The binder covers a patch of strands and adjoining loops on GfaB, a glutathione-dependent formaldehyde-activating enzyme from an Alphaproteobacteria bacterium. This surface mixes hydrophobic side chains with lysines and exposed backbone. The starting design, an 81-residue minibinder, lays its second and third helices across it.

Target: MKIKDLKLPLKGSCHCGVIKFKINTSLRDLRRCNCSICSRKGFVMGSAPIELLTIVSGKKFLSTYKWNTNIAEHYFCKICGINTHHKRRSNPNEYGFNIACIEGFEMSWIENAPYVDNTKMSLVDKNKSKIKK

Starting design: GIAQLIRLTRRLVREAKANGASQILIDLFEEQLEMAQELQRKMARASAGEMAEHMQDLEYREEIVAEWQQQLEQHIAEANQ

This is the structural model for those sequences.
């Protein structure tokens, strides 16, 4: 489905369907993040205000990975392993979410998503910012 | 509506248990039953502005329950072969 034809709410799920969520805002801020965890996850993300992304089903099967900071929380389905969303380090009032989880997803959505260099969040370590990206 | 969703979901919990469905499926139906009951209470108190959001939530929950009902029906059909 073309992004312009999507209707709100955006409906999302993990692969096995156990986690269902909805997003009451349009697809926006599509990007590829190159920080350590995002590069390993490898998906294109969008952004949504925290209050506009709601877990509708399977909440007890949603697991959390916390990076060794108090800010980053990454959520995934403990049944199929798919990452659905995370609290943004760069904007604590927003979730980043895996756009491949959105109903109607097409590979064309990710073709032109820009890379965002989040390894620069620590400007004192050049080796972190130079991770092969 | 919401009362119909609650009656259906309660029946599906009983059928899932009676037919030996996975604990995941039973948990999902029980979660939806609880959430539908909470939604019913919210709708009883809703302003006109709030009702649109609750109807959106009801519609999505109806879709989710129908999806898992199909999984339960498939499980029962396979068990009867």
């Amino acid at each position: 489905m073309k992004i312009k034809d999507l209707k709100l709410p955006l409906k999302g799920s993990c692969h096995c369907g156990v986690i269902k969520f909805k997003i009451n805002t349009s697809l926006r801020d599509l990007r590829r993040c190159n920080c350590s965890i995002c590069s390993r996850k490898g998906f294109v993300m969008g952004s949504a205000p925290i209050e506009l992304l709601t877990i509708v089903s399977g909440k007890k099967f949603l697991s959390t990975y916390k990076w060794n900071t108090n800010i980053a929380e990454h959520y995934f389905c403990k049944i199929c392993g798919i990452n659905t969303h995370h609290k943004r380090r760069s904007n604590p009032n927003e979730y980043g979410f895996n756009i491949a989880c959105i109903e109607g997803f097409e590979m064309s959505w990710i073709e032109n998503a820009p890379y965002v260099d989040n390894t620069k969040m620590s400007l004192v370590d050049k080796n972190k910012s130079k991770i092969k990206k | 509506g919401i009362a119909q969703l609650i009656r259906l979901t309660r029946r599906l919990v009983r059928e899932a248990k009676a037919n030996g469905a996975s604990q995941i499926l039973i948990d999902l139906f029980e979660e939806q039953l609880e959430m539908a009951q909470e939604l019913q209470r919210k709708m009883a108190r809703a302003s006109a502005g709030e009702m649109a959001e609750h109807m959106q939530d009801l519609e999505y929950r109806e879709e989710i329950v129908a999806e898992w009902q199909q999984q339960l029906e498939q499980h029962i059909a396979e068990a009867n072969q």

All structures and outcomes here come from computational prediction, and none has been confirmed by experiment. Each step makes one or more replacements in the working design, meaning the best binder so far, and only a predicted improvement is carried forward.

## Step 1: Met55 and Tyr60

Replacing Met55 with Glu and Tyr60 with Phe is predicted to be unfavorable for binding. Both sit on helix 3, where position 55 has no steady target contact before or after. Tyr60 rests against the target's Lys11, Lys22 and Val56 and hydrogen bonds to its Phe21 backbone. Phe, lacking the hydroxyl, loses that bond and the Lys22 contact. This is the likelier cause, though the replacements are not separated. The starting sequence remains the working design.

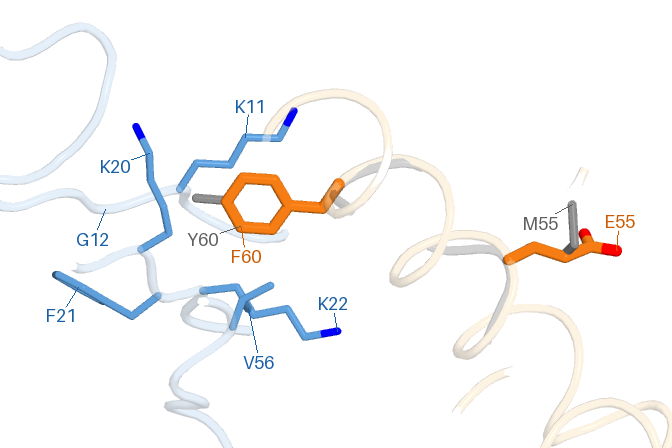
Tyr60 to Phe and Met55 to Glu, with old side chains in gray, new ones in orange, and target residues including Lys11, Phe21 and Lys22 in blue. These views use one predicted model apiece and draw its polar contacts as dashes; only those that persist from model to model count as bonds in the text.

## Step 2: Met35

Following the change of Met35 to Arg, the binder is expected to bind more weakly. Met35, on helix 2, only grazes the target's Val56, and Arg finds no lasting partner. The contacts explain little here, and Met stays.

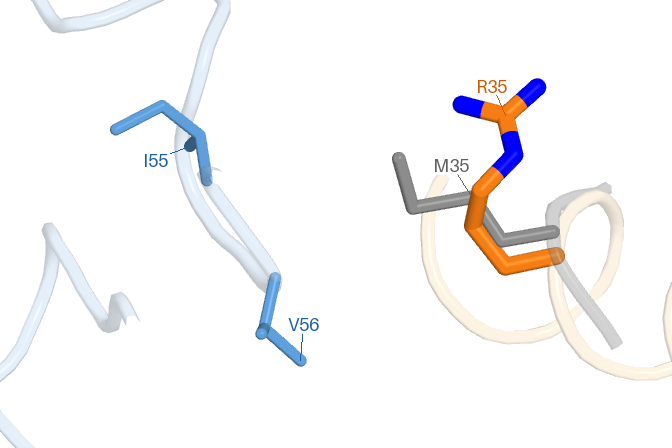
Met35 to Arg, with target Ile55 and Val56.

## Step 3: Glu31

The Glu31 to Ala variant's predicted affinity sinks far below that of the working design. From helix 2, Glu31 lies against the target's Ser57 and Gly58 and hydrogen bonds to the backbone of its Gly58 and Lys59. A carboxylate suits the exposed amide groups of such a loop, whereas Ala cannot bond to them. The variant has no reliably modelled position on the target, suggesting a lost anchor.

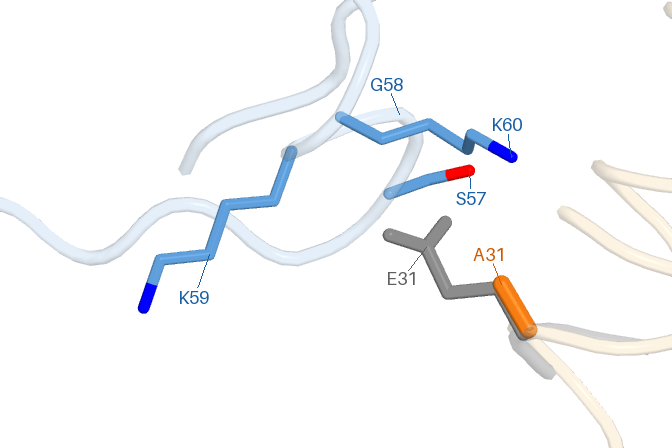
Glu31 to Ala, overlaid on the earlier pose beside target Ser57 through Lys60.

## Step 4: Asp57 and Trp68

If Asp57 to Glu and Trp68 to Ala are made together on helix 3, binding is expected to be poorer. Asp57 forms a salt bridge with the target's Lys22, which the longer Glu hardly brushes. Trp68 covers the target's Gly17 and Val18, both beyond the reach of Ala. Either loss could matter, and neither replacement is kept.

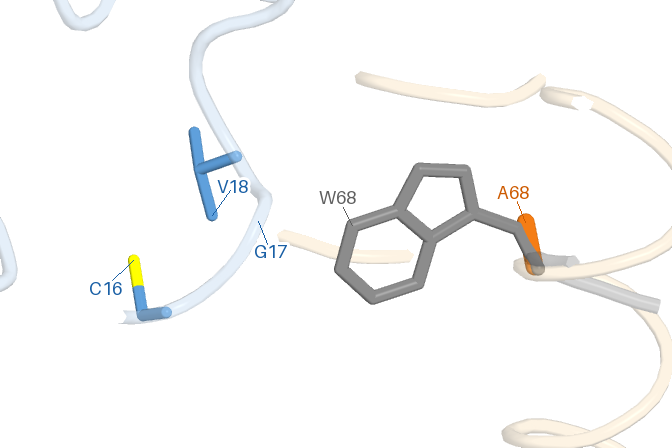
Trp68 to Ala, with target Cys16, Gly17 and Val18.

## Step 5: Asp27 and Ile64

If Asp27 to Tyr and Ile64 to Glu were adopted, predicted binding would be severely compromised. On helix 2, Asp27 pairs with the charge of the target's Lys60 and touches its Phe61. On helix 3, Ile64 nestles against the target's Lys20, Val56 and Ser57. The variant yields no dependable complex. Removing a salt bridge and putting a charge in a packed site are both plausible causes.

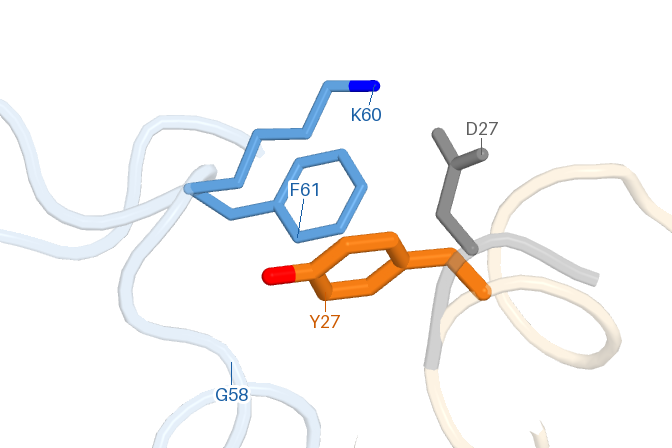
Asp27 to Tyr, with target Gly58, Lys60 and Phe61.

## Step 6: Glu31

Glu31 to Leu is predicted to be strongly unfavorable for binding. Leu has roughly the bulk of Glu but cannot accept hydrogen bonds from the target's Gly58 and Lys59, and the binder's placement becomes uncertain. Filling the space appears insufficient.

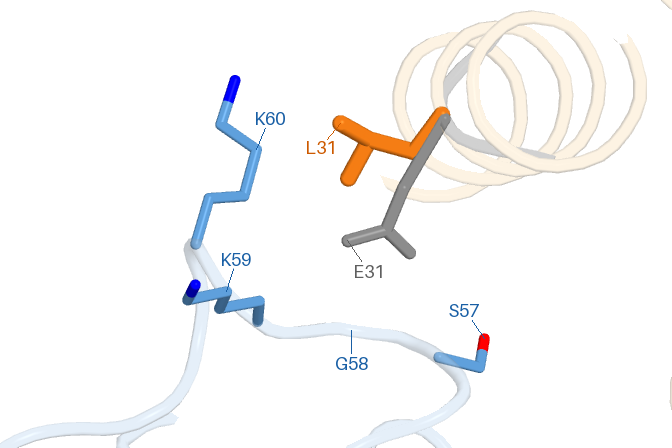
Glu31 to Leu, superimposed on the earlier pose with target Ser57 through Lys60.

## Step 7: Glu31

Following the change of Glu31 to Val, the binder is expected to bind much more weakly. No trustworthy bound arrangement emerges. Val is a poorer helix former than Ala or Leu, but since all three fare badly, the missing bonds to the target loop offer the simpler explanation.

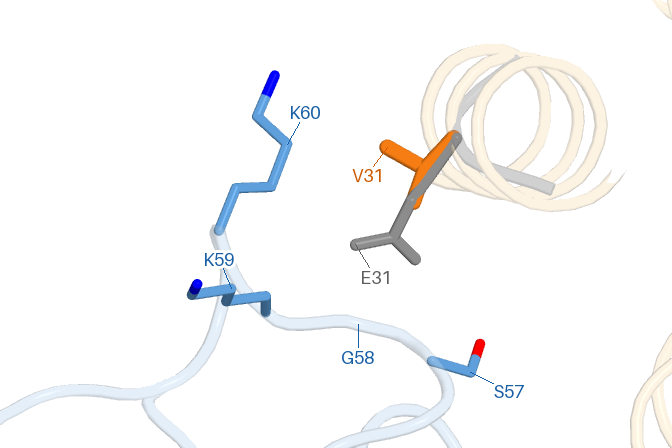
Glu31 to Val, placed on the earlier pose next to target Ser57 through Lys60.

## Step 8: Tyr60

The Tyr60 to Trp variant's computed affinity falls below that of the working design. The larger ring touches more of the target, adding packing against Lys20 and Phe21, yet loses the hydrogen bond to the Phe21 backbone. The binder's Gln56 and Arg61 also give up contacts. Extra bulk apparently does not make up for the fit of Tyr, which stays.

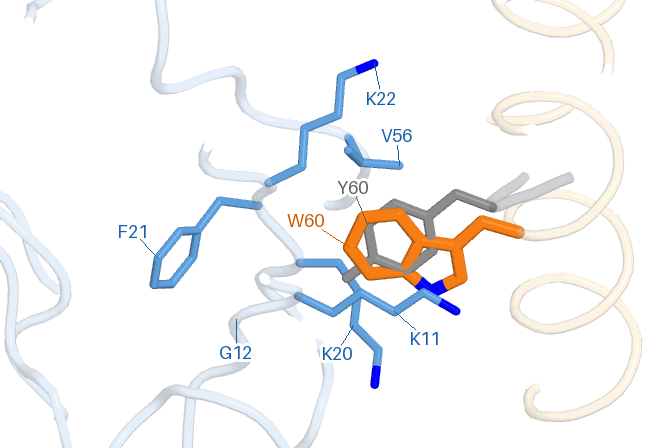
Tyr60 to Trp, with target Lys11, Lys20, Phe21, Lys22 and Val56.

## Step 9: Glu63

If Glu63 is changed to Arg on helix 3, binding is predicted to be poorer. Glu63 forms a salt bridge with the target's Lys11, whereas Arg places a positive charge beside that lysine. Arg does pair with the target's Glu103, but this seems too little to offset the repulsion and the contacts lost by the binder's Gln56 and Tyr60.

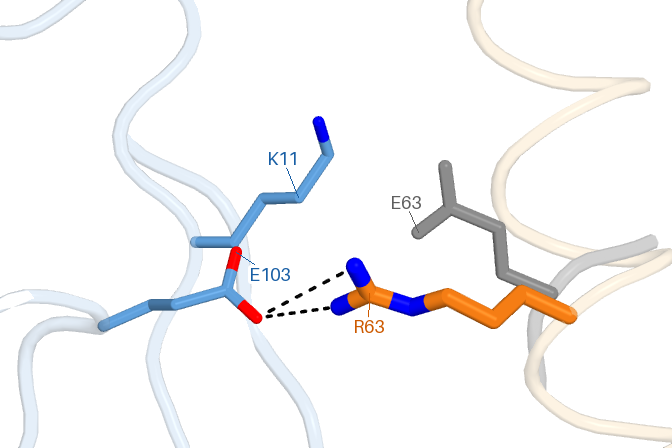
Glu63 to Arg, with target Lys11 and Glu103.

## Step 10: Ile64

If Ile64 were changed to Asn, modelled binding would be badly compromised. The variant cannot be placed on the target with confidence. Asn is smaller and polar, and probably a poor substitute against the target's Val56 and the hydrocarbon stem of its Lys20. This also suggests that Glu at position 64 could have contributed to the outcome of step 5.

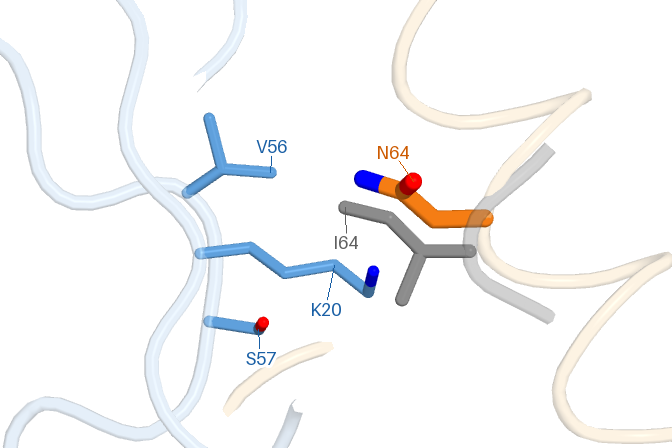
Ile64 to Asn, with target Lys20, Val56 and Ser57.

## Step 11: Glu31

Glu31 to His is computed to be highly unfavorable for binding, and the bound arrangement is left unresolved. His can form hydrogen bonds, but its mostly neutral ring differs from Glu in shape and reach. The target's loop at Gly58 and Lys59 seems to need more than polarity alone.

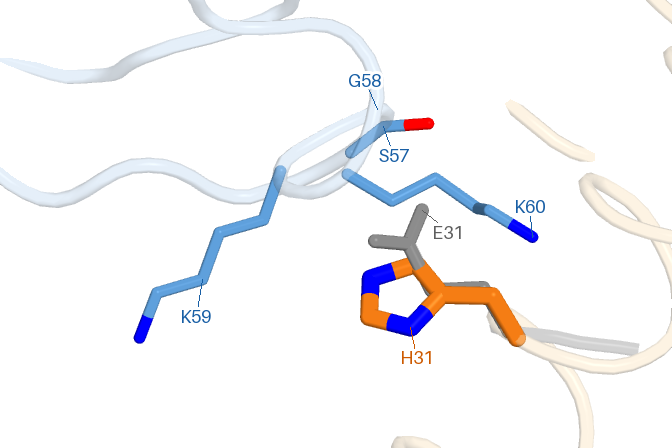
Glu31 to His, overlaid on the earlier pose with target Ser57 through Lys60.

## Step 12: Tyr60

Following the change of Tyr60 to Met, the binder is predicted to bind far more weakly. Met keeps the contact with the target's Val56 but loses those with Lys11, Lys22 and the Phe21 backbone. The salt bridge from binder Asp57 to target Lys22 also disappears. The variants carrying Phe or Trp suffer less, suggesting that a flat aromatic ring matters in addition to the hydroxyl.

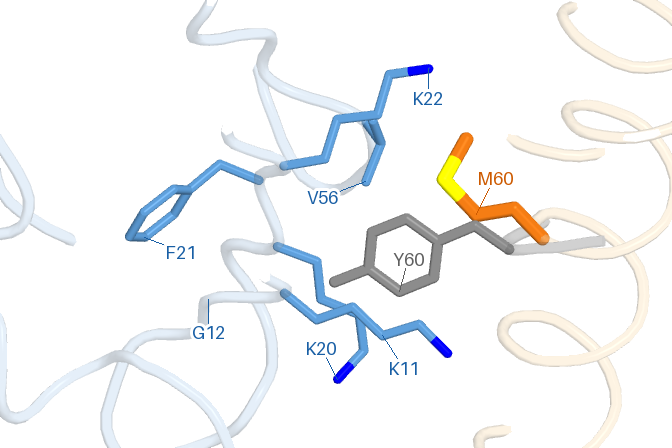
Tyr60 to Met, with target Lys11, Phe21, Lys22 and Val56.

## Step 13: Trp68

The Trp68 to Arg variant's predicted affinity rises above that of the working design. Where Trp simply leans on the target's Gly17 and Val18, Arg hydrogen bonds to their backbone and to the target's Ser57. Its long side chain ends in hydrogen bond donors, which probably suit these exposed oxygens better. The binder's Glu31 also gains a bond to Ser57, while its Gln32 lets go of target Val56 and Ser57. Arg68 enters the working design.

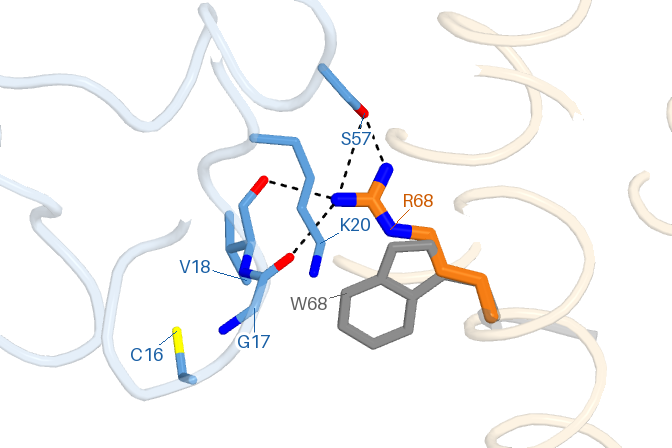
Trp68 to Arg, with target Gly17, Val18, Lys20 and Ser57.

## Step 14: Leu28

If Leu28 is changed to Met, binding is expected to be much poorer. Leu28, on helix 2, fits against the target's Val18 and Phe61. Met retains only Val18, and the binder's Gln56 loses its bond to target Lys22. Although both side chains are hydrophobic, the branched shape of Leu appears important, and it is retained.

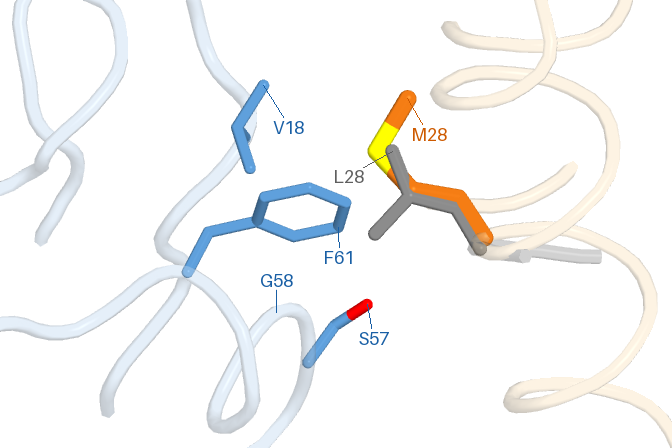
Leu28 to Met, with target Val18, Ser57, Gly58 and Phe61.

## Step 15: Glu31 and Gln56

If Glu31 to Thr and Gln56 to Trp were made, predicted binding would be greatly compromised. No convincing complex is obtained. Thr is probably too short to reach the loop as Glu31 does. Gln56, on helix 3, touches the target's Pro9 and hydrogen bonds to its Lys22 and Asn24, a role Trp may not fill. Earlier steps suggest that losing Glu31 could suffice, so the effect of Trp remains unknown.

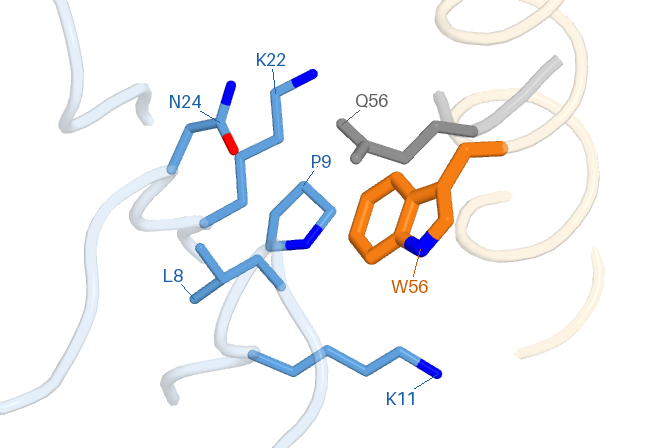
Gln56 to Trp, with target Pro9, Lys22 and Asn24.

## Step 16: Glu78 and Ala79

Glu78 to Gln together with Ala79 to Gln is predicted to be favorable for binding. Both lie near the end of helix 3, without persistent target contact before or after, so the contacts do not explain the gain. An effect on overall charge or on the helix is possible, but neither replacement can be credited alone. Both join Arg68 in the working design.

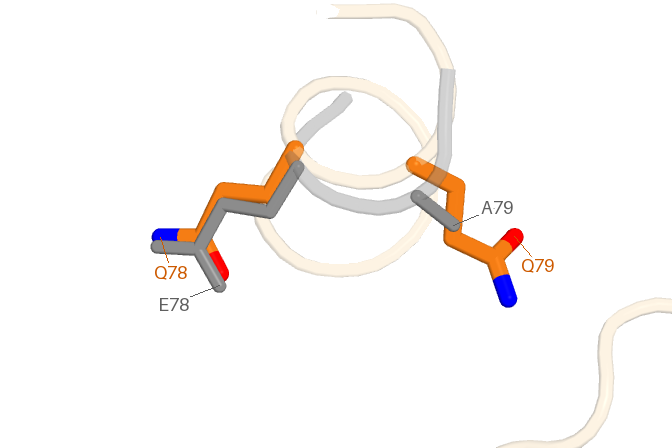
Glu78 to Gln and Ala79 to Gln, with no target residue near enough to draw.

## Step 17: Phe29 and Gln70

Following Phe29 to Leu and Gln70 to Arg, the binder is expected to bind about as strongly as before. These positions, on helices 2 and 3 respectively, do not steadily engage the target in either form. Elsewhere, the binder's Gln32 and Met35 gain contacts while its Glu31 and Gln56 lose some, perhaps balancing out. The pair is not carried forward.

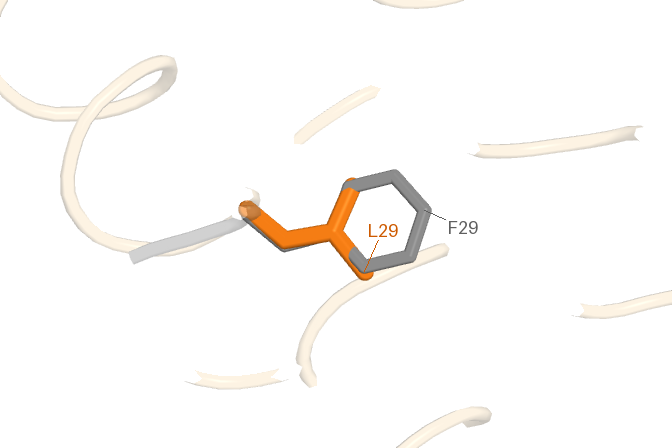
Phe29 to Leu, with no target residue close enough to show.

## Step 18: Ile24 and Asp57

With Ile24 to Leu and Asp57 to Glu, computed affinity sinks below that of the working design. On helix 2, Leu keeps the contacts of Ile24 with the target's Phe61 and Ile79 and adds Val18. However, Glu57 loses the salt bridge to target Lys22, and the neighboring binder residue Gln56 loses its hydrogen bonds. The parallel with step 4 points toward Glu57, though it is never tested alone. Neither replacement is kept.

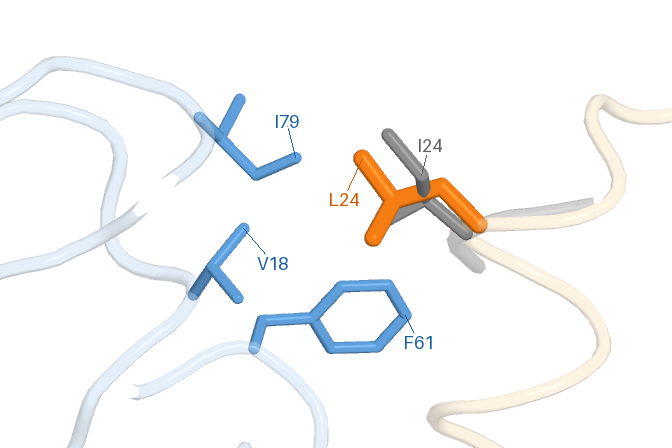
Ile24 to Leu, with target Val18, Phe61 and Ile79.

## The resulting design

The best design overall comes from step 16 and carries Trp68 to Arg, Glu78 to Gln and Ala79 to Gln. It is predicted to bind better than the starting design, with a confidently modelled interface.

Final design: GIAQLIRLTRRLVREAKANGASQILIDLFEEQLEMAQELQRKMARASAGEMAEHMQDLEYREEIVAERQQQLEQHIAQQNQ

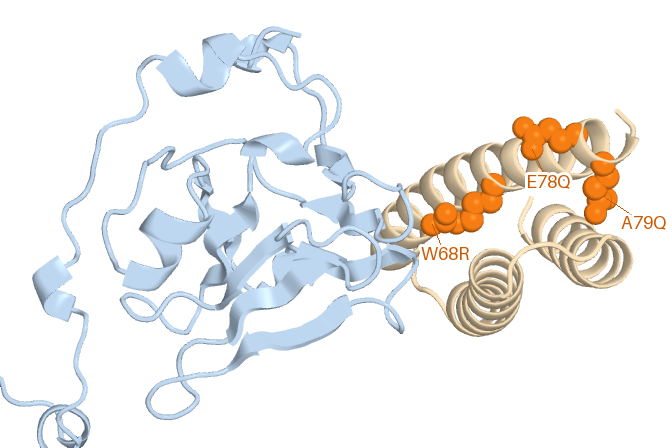
The whole final complex, with the target in pale blue, the binder in pale orange, and the side chains that differ from the start as orange spheres.

On binder helix 2, the predictions favor Glu31 for bonding to the backbone of the target's Gly58 and Lys59, and branched, hydrophobic Leu28 against its Val18 and Phe61. On helix 3, they favor Tyr60 with both ring and hydroxyl, nonpolar Ile64, and Arg68 donating hydrogen bonds to the target's Gly17, Val18 and Ser57. The binder's Ile24, Gln56 and Arg61 add contacts whose individual worth is untested.

Around this core, the modelled interface pairs binder acids with target lysines: Asp27 with Lys60, Asp57 with Lys22, Glu63 with Lys11 and Glu67 with Lys20. Only Glu63 is probed alone, and there a positive charge is best avoided. The predictions also suggest caution about lengthening Asp57, and they weigh most heavily against removing the carboxylate at position 31, the aromatic ring at 60, the branched shape at 28 or the hydrophobic side chain at 64.